An arginine stands amid aspartates and glutamates on one helical face of the target, a PhoU domain-containing protein from Vulcanisaeta. The binder facing this largely acidic surface is a nanobody of 125 residues.

Target sequence: MCCKLSELSIVESIIDLGLNSADILREAAMAFINGDVEDAMEVLDRRVTMRSKSLEVIKSIYGSSLHVDVGGRLMMIVESIRRISEYSYDIAEITLDTYG

Starting nanobody: QVQLVESGGGSVQAGGSLRLSCAASGNTKRLRIMGWFRQGPGKEREGVASINKRGGRTYYTDSVKGRFTISQDNAKNTIYLQMNSLKPEDTAMYFCAGGTFYFFGKFYEEDIKYWGRGTQVTVSS

Computed backbone of the complex, before any changes:
Amino acid sequence: MCCKLSELSIVESIIDLGLNSADILREAAMAFINGDVEDAMEVLDRRVTMRSKSLEVIKSIYGSSLHVDVGGRLMMIVESIRRISEYSYDIAEITLDTYG
Amino acid sequence: QVQLVESGGGSVQAGGSLRLSCAASGNTKRLRIMGWFRQGPGKEREGVASINKRGGRTYYTDSVKGRFTISQDNAKNTIYLQMNSLKPEDTAMYFCAGGTFYFFGKFYEEDIKYWGRGTQVTVSS
């Protein structure tokens, strides 16, 4: 039984998650630098979707036939990406507290 | 605030072609994905095609693969849907849609932040 297409789909999903996390971080940092409360609120609005998409990738890894060592390492990468987005939300909240 | 304005809808006979356009204006710097949904008579709205503004990754629902092509002109903040070999079941109100996340596969309504007002496509047999 081969899962090559499933493995590629998981990796592409992780890459997309990473791109979104980096994008959110950059926007949060810029909102703080500029004192832009509306941009900070927009960053926070993305929390629910980002968390949901992260969970979907985690479920895909669990549902895959990947070797447990590979799956575990991919889980750690997803968790690191998720944590970066969470720091971004902390920055956005500080922006609201400082300038709102 | 992003405004999405569709154009190019109309009536055509089965086997014909139409090209839809959707122009985005306003604060578009957070716009990451654009695409098309459609709602046929008595049906739920469904995703048709989408394109990631970075890298151009596309998605198509199975019923339109090989017949429809989505494309973008990022200089104009505009996407296009070339619809070939149209069938009566393609009859629907077509809505431009935009989101602030990069494409993850199937284009779901929960991922959409901005909607256009829609343009009607009618395919007669």
């Amino acid at each position: 039984m081969c899962c090559k297409l499933s493995e590629l789909s998981i990796v592409e999903s992780i890459i997309d998650l990473g791109l979104n996390s980096a994008d959110i971080l950059r926007e949060a940092a810029m909102a703080f630098i500029n004192g832009d409360v509306e941009d900070a609120m927009e960053v926070l609005d993305r929390r629910v979707t980002m968390r949901s998409k992260s969970l979907e990738v985690i479920k895909s890894i669990y549902g895959s036939s990947l070797h447990v060592d590979v799956g575990g390492r991919l889980m750690m990468i997803v968790e690191s990406i998720r944590r970066i987005s969470e720091y971004s939300y902390d920055i956005a909240e500080i922006t609201l507290d400082t300038y709102g | 605030q992003v405004q999405l304005v569709e154009s190019g809808g109309g009536s055509v006979q089965a086997g014909g072609s139409l090209r839809l356009s959707c122009a985005a204006s306003g604060n578009t710097k957070r716009l990451r994905i654009m695409g098309w949904f459609r709602q046929g008579p008595g049906k739920e709205r469904e995703g048709v095609a989408s394109i990631n503004k970075r890298g151009g990754r596309t998605y198509y629902t199975d019923s339109v693969k090989g017949r429809f092509t989505i494309s973008q002109d990022n200089a104009k903040n505009t996407i296009y849907l070339q619809m070939n070999s149209l069938k009566p079941e393609d009859t629907a109100m077509y809505f431009c849609a935009g989101g602030t996340f990069y494409f993850f596969g199937k284009f779901y309504e929960e991922d959409i932040k901005y909607w256009g007002r829609g343009t009607q496509v009618t395919v007669s047999s």

Numbering runs sequentially along each chain, without an antibody scheme, which makes that arginine target R46. Every structure and outcome here comes from computer prediction, and nothing has been measured in a laboratory. Each step makes one or more substitutions in the current lead, the best nanobody so far, and only an improvement replaces it.

Problem 1. Binder R32, in CDR1, forms salt bridges with target D23 and E27 but lies near the like charge of target R46. What does R32I do?

Solution. Predicted binding is weaker. Isoleucine only grazes target D23 and R46, although binder R54 picks up a salt bridge to D23. Losing the charge pairs at position 32 probably costs more than relief from repulsion returns.

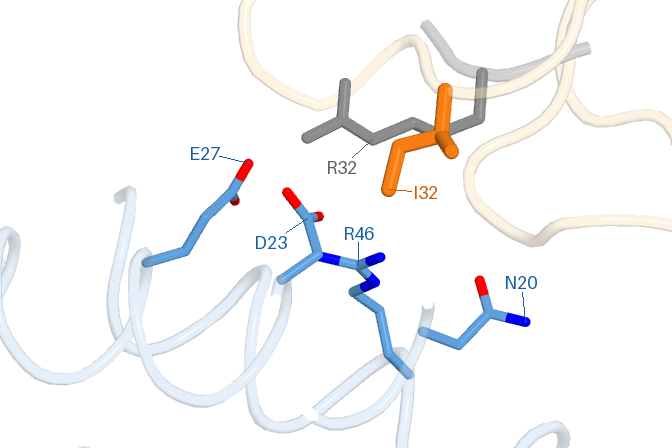
R32I beside target D23, E27 and R46, with the old side chain gray, the new one orange and target residues blue. In every panel, a dashed line is a polar contact in that particular model; only those that persist from model to model count as bonds in the text.

Problem 2. In CDR2, binder R57 pairs with target D16. What follows when R57E reverses its charge?

Solution. The variant underperforms in silico. E57 finds no stable partner, the nanobody shifts, and binder Y102 stops resting against target L19 and N20. The acidic surface likely repels a carboxylate here.

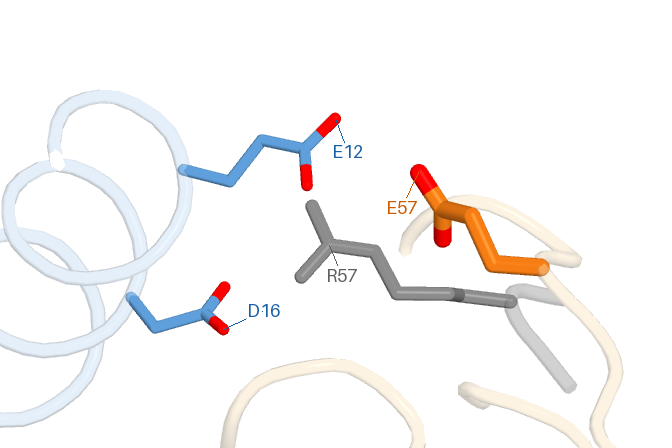
R57E with target E12 and D16.

Problem 3. Binder F104, in CDR3, just brushes target S13 and D16. How does F104K fare?

Solution. Predicted binding is essentially unchanged, so the substitution is not kept. K104 lies against target S13, forms a salt bridge with E56 and makes a backbone hydrogen bond to D16. These gains may be offset by lost packing between binder F101 and target R46, and between binder Y102 and target N20.

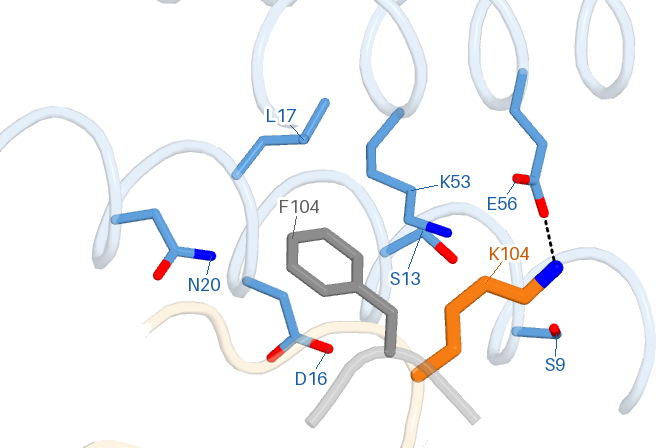
F104K with target S13, D16 and E56.

Problem 4. Binder R30 forms salt bridges with target E27 and D39, binder R57 pairs with target D16, and binder F101 in CDR3 nestles against target N20, R46, T49 and M50. What comes of combining R30H, R57K and F101A?

Solution. The result is a poorer predicted binder. H30 hydrogen-bonds to target E27 and D39, but K57 has no lasting contact and A101 scarcely reaches the surface. Lost packing at 101 is a plausible cause, though the three effects cannot be separated.

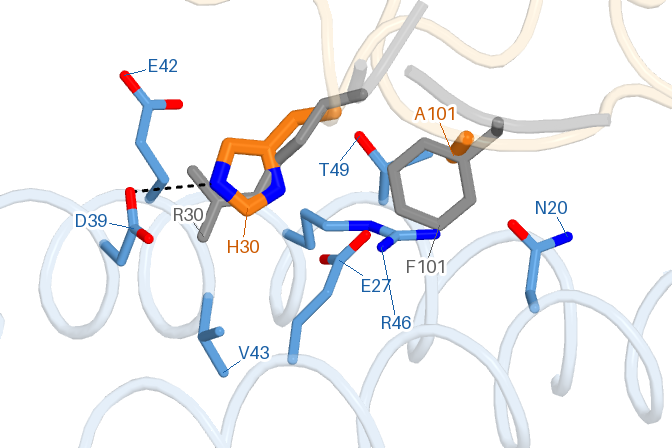
R30H and F101A with target N20, E27, D39 and R46.

Problem 5. Binder R32 pairs with target D23 and E27, while in CDR2, N52 has no regular partner and R54 skims target L19. What happens with R32N, N52S and R54T?

Solution. Predicted binding is far weaker, and the nanobody cannot be placed reliably on the target. Removing two positive charges opposite an acidic face may be responsible, but no single substitution can be blamed.

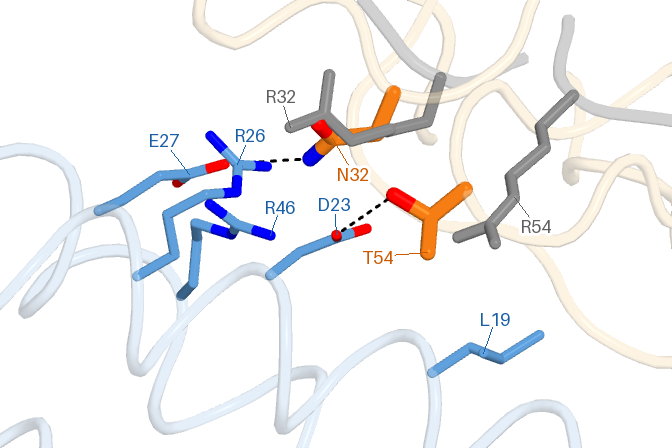
R32N and R54T with target L19, D23 and E27.

Problem 6. Binder R30 and R32 between them pair with target D23, E27 and D39, whereas binder Y108 in CDR3 makes no consistent contact. How do R30K, R32H and Y108W perform together?

Solution. They underperform in silico, and the binding position moves. K30 forms salt bridges with target D39 and E42, H32 touches and hydrogen-bonds to target D23, and W108 stays unengaged. Histidine is mostly neutral, so lost charge at 32 is again a suspect, though not isolated here.

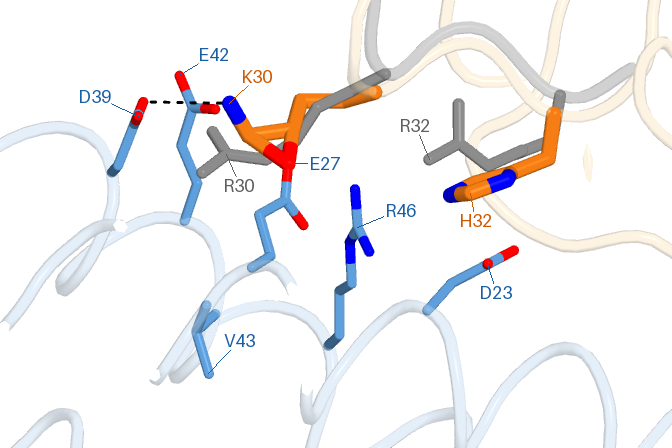
R30K and R32H with target D23, E27, D39 and E42.

Problem 7. The ring of binder F101 sits against target N20, R46, T49 and M50. What is the effect of F101G alone?

Solution. This is a far poorer predicted binder, with no trustworthy docked arrangement. Glycine removes the side chain and loosens the backbone, which suggests that 101 anchors the loop on the target.

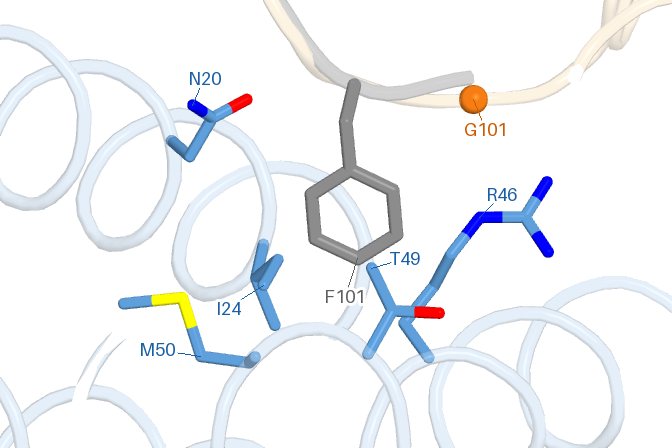
F101G with target N20, I24, R46, T49 and M50.

Problem 8. R32K changes the binder arginine that pairs with target D23 and E27. How does lysine compare?

Solution. It performs about equally in silico, and the starting design remains the current lead. K32 retains only the salt bridge to target D23. Set beside isoleucine, this suggests that positive charge matters more here than arginine's particular shape.

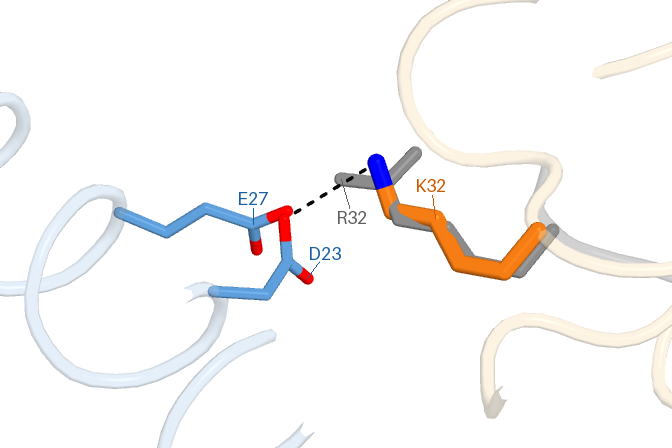
R32K with target D23 and E27.

Problem 9. F101L exchanges the binder ring lying on target N20, R46, T49 and M50 for a branched aliphatic group. What results?

Solution. Predicted binding is stronger, and F101L enters the current lead. Leucine touches the same target residues. In CDR2, binder N52 gains a hydrogen bond to target D16, and binder R54 pairs with target E12 and leans on I15. Binder R32 loses its bridge to target E27, and binder T100 its backbone hydrogen bond to target R46. Leucine may fit this patch more comfortably than a rigid ring while supplying the nonpolar bulk that alanine and glycine lack.

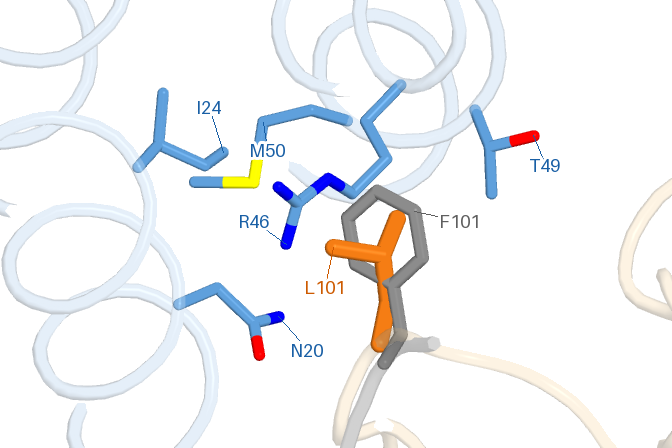
F101L with target N20, I24, R46, T49 and M50.

Problem 10. Binder K29, in CDR1, has no persistent contact with the target. What does K29R change?

Solution. Predicted binding stays about level, and the current lead keeps lysine. R29 does reach target D39, but a salt bridge may bring little net gain once both charges have shed water to form it.

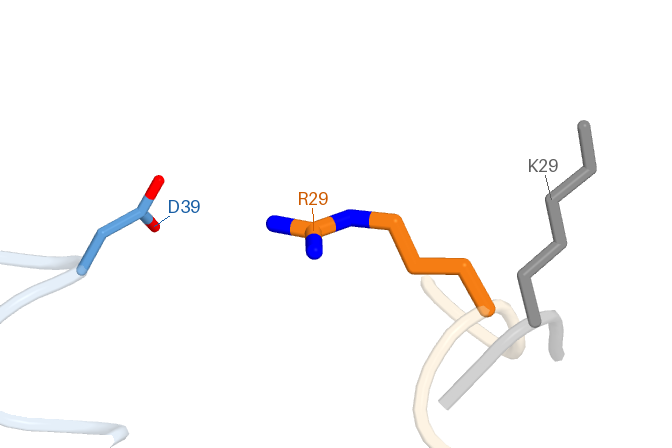
K29R with target D39.

Problem 11. Binder F103, in CDR3, rests against target K53. What happens when F103Y adds a hydroxyl?

Solution. The variant underperforms the current lead in silico. Y103 leaves target K53 and only brushes D16, while binder R54 loses its hold on target E12, I15 and D16. The plain ring may be better suited to lying along the lysine's hydrocarbon stem.

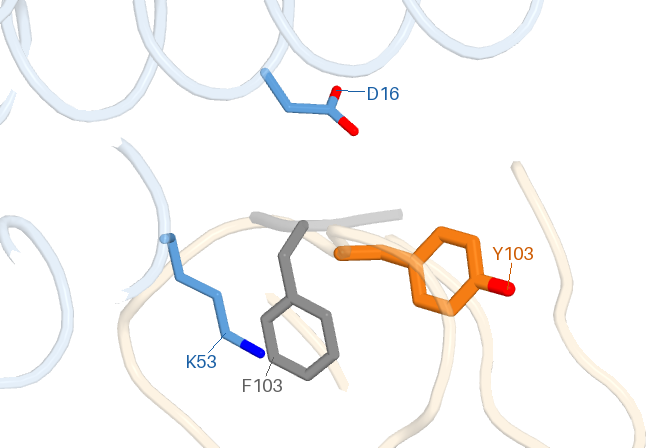
F103Y with target D16 and K53.

Problem 12. Binder Y102, in CDR3, lies across target D16, L19 and N20, with a backbone hydrogen bond to N20. How does Y102R fare?

Solution. It makes a poorer predicted binder. R102 keeps the backbone bond and the contact with target L19, and even pairs with D23, but no longer covers D16 and N20. An extra charge pair apparently cannot replace the broad aromatic surface.

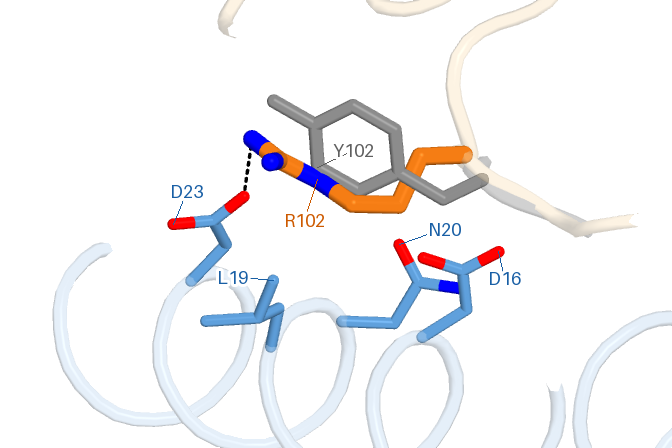
Y102R with target D16, L19, N20 and D23.

Problem 13. In the current lead, binder F104 touches target S9. What follows from F104H?

Solution. Predicted binding holds steady, and the substitution is not carried forward. H104 hydrogen-bonds to target S9 and S13, contacts E12 and makes a backbone bond to D16. Binder N52 and R54 meanwhile give up the contacts gained in step 9, so gains and losses may cancel.

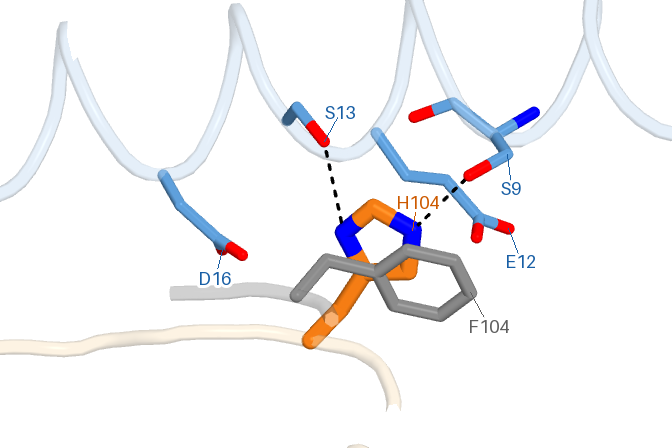
F104H with target S9, E12, S13 and D16.

Problem 14. The binder's own K53, in CDR2, has no settled contact. Binder R54 pairs with target E12 and D16 and lies against I15 and L19, and binder F104 touches target S9. What do K53T, R54D and F104P do together?

Solution. Predicted binding weakens. Neither T53 nor D54 engages the target, while P104 sits against target E12 and D16. A more negative CDR2 probably suits these acids poorly, although proline could also contribute by constraining CDR3.

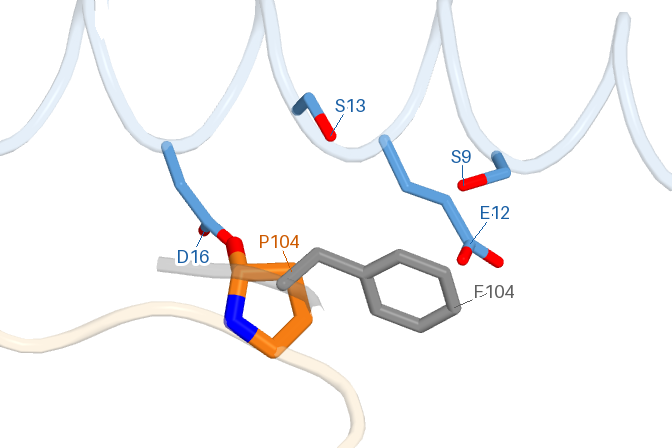
F104P with target S9, E12, S13 and D16.

Problem 15. Y102K replaces the binder tyrosine that spans target D16, L19 and N20. What is the outcome?

Solution. Lysine underperforms in silico. Like arginine, it preserves the contact with target L19 and the backbone bond to N20 but loses the rest of the packing. Both results point to a preference for a ring over a flexible cation.

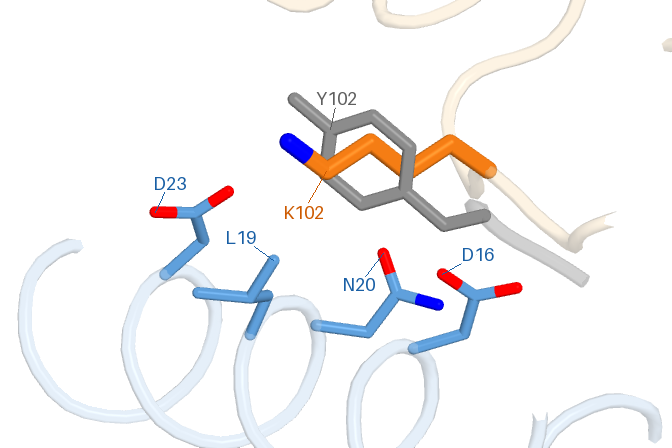
Y102K with target D16, L19, N20 and D23.

Problem 16. Binder K29 lacks a steady partner, binder R30 pairs with target D39 and leans on E42, and binder F104 touches target S9. How does the combination of K29R, R30H and F104S compare?

Solution. It outperforms the current lead in silico, and all three substitutions are kept. The nanobody settles into a shifted position. R29 pairs with target D39, H30 hydrogen-bonds to target E27, D39 and R46, and S104 bonds to target D16 through both backbone and side chain. Binder R32 also regains target E27.

Histidine may suit the mixed charges around position 30 while R29 takes over the salt bridge. Still, K29R alone changes little and R30H also appears in the weaker predicted binder of step 4, so credit belongs to the combination.

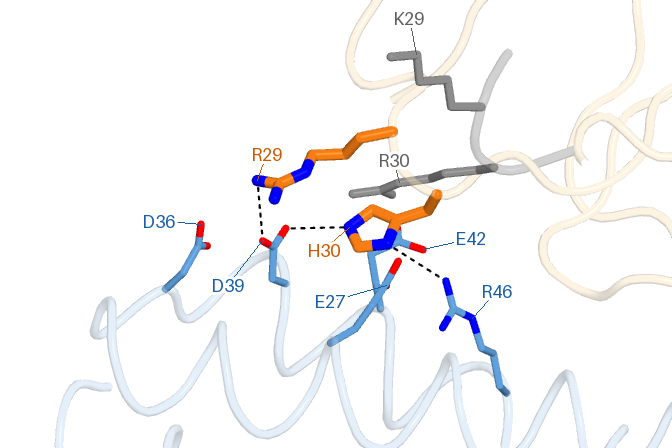
R30H and K29R with target E27, D36, D39, E42 and R46.

Problem 17. Binder I112, in CDR3, makes no sustained contact with the target. What happens when I112V trims it by one carbon?

Solution. The variant is a better predicted binder and becomes the current lead. V112 makes no sustained contact either, so the contacts do not explain the gain.

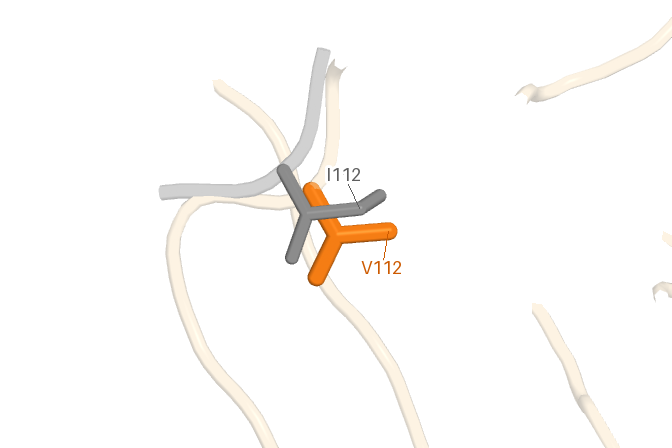
I112V, with no target residue near enough to be drawn.

The best design overall carries K29R, R30H, F101L, F104S and I112V. Its predicted binding is far stronger than that of the starting nanobody, and its interface is modelled with confidence.

Final nanobody: QVQLVESGGGSVQAGGSLRLSCAASGNTRHLRIMGWFRQGPGKEREGVASINKRGGRTYYTDSVKGRFTISQDNAKNTIYLQMNSLKPEDTAMYFCAGGTLYFSGKFYEEDVKYWGRGTQVTVSS

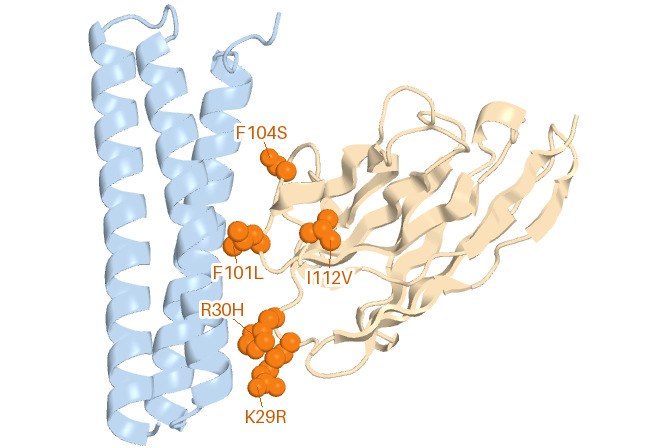
The whole final complex, with the target pale blue, the binder pale orange and side chains that differ from the start as orange spheres.

Against this target, the predictions favor a nonpolar CDR3 core surrounded by charged and polar contacts. Binder position 101 needs hydrophobic bulk against target N20, R46, T49 and M50, with leucine the best of those tried. Beside it, tyrosine is preferred at 102, on target N20, and phenylalanine at 103, on target K53. Position 104 is more tolerant, and valine is favored at 112 for reasons that remain unclear.

Around that core, the predictions favor arginine or lysine at binder 32, facing target D23, and arginine at 57, which ends up paired with target E12. Binder R29 and H30, adopted together with S104, engage the acids around target D39. Binder E110 and D111 pair with target K53, and binder K113 with target E42 and D45, though no step tests them.

The changes to avoid, by these predictions, are stripping the side chain from 101, putting a flexible cation at 102, adding a hydroxyl at 103, neutralizing 32 and making CDR2 acidic. A new salt bridge or hydrogen bond does not by itself promise stronger predicted binding, especially when existing packing is lost along the way.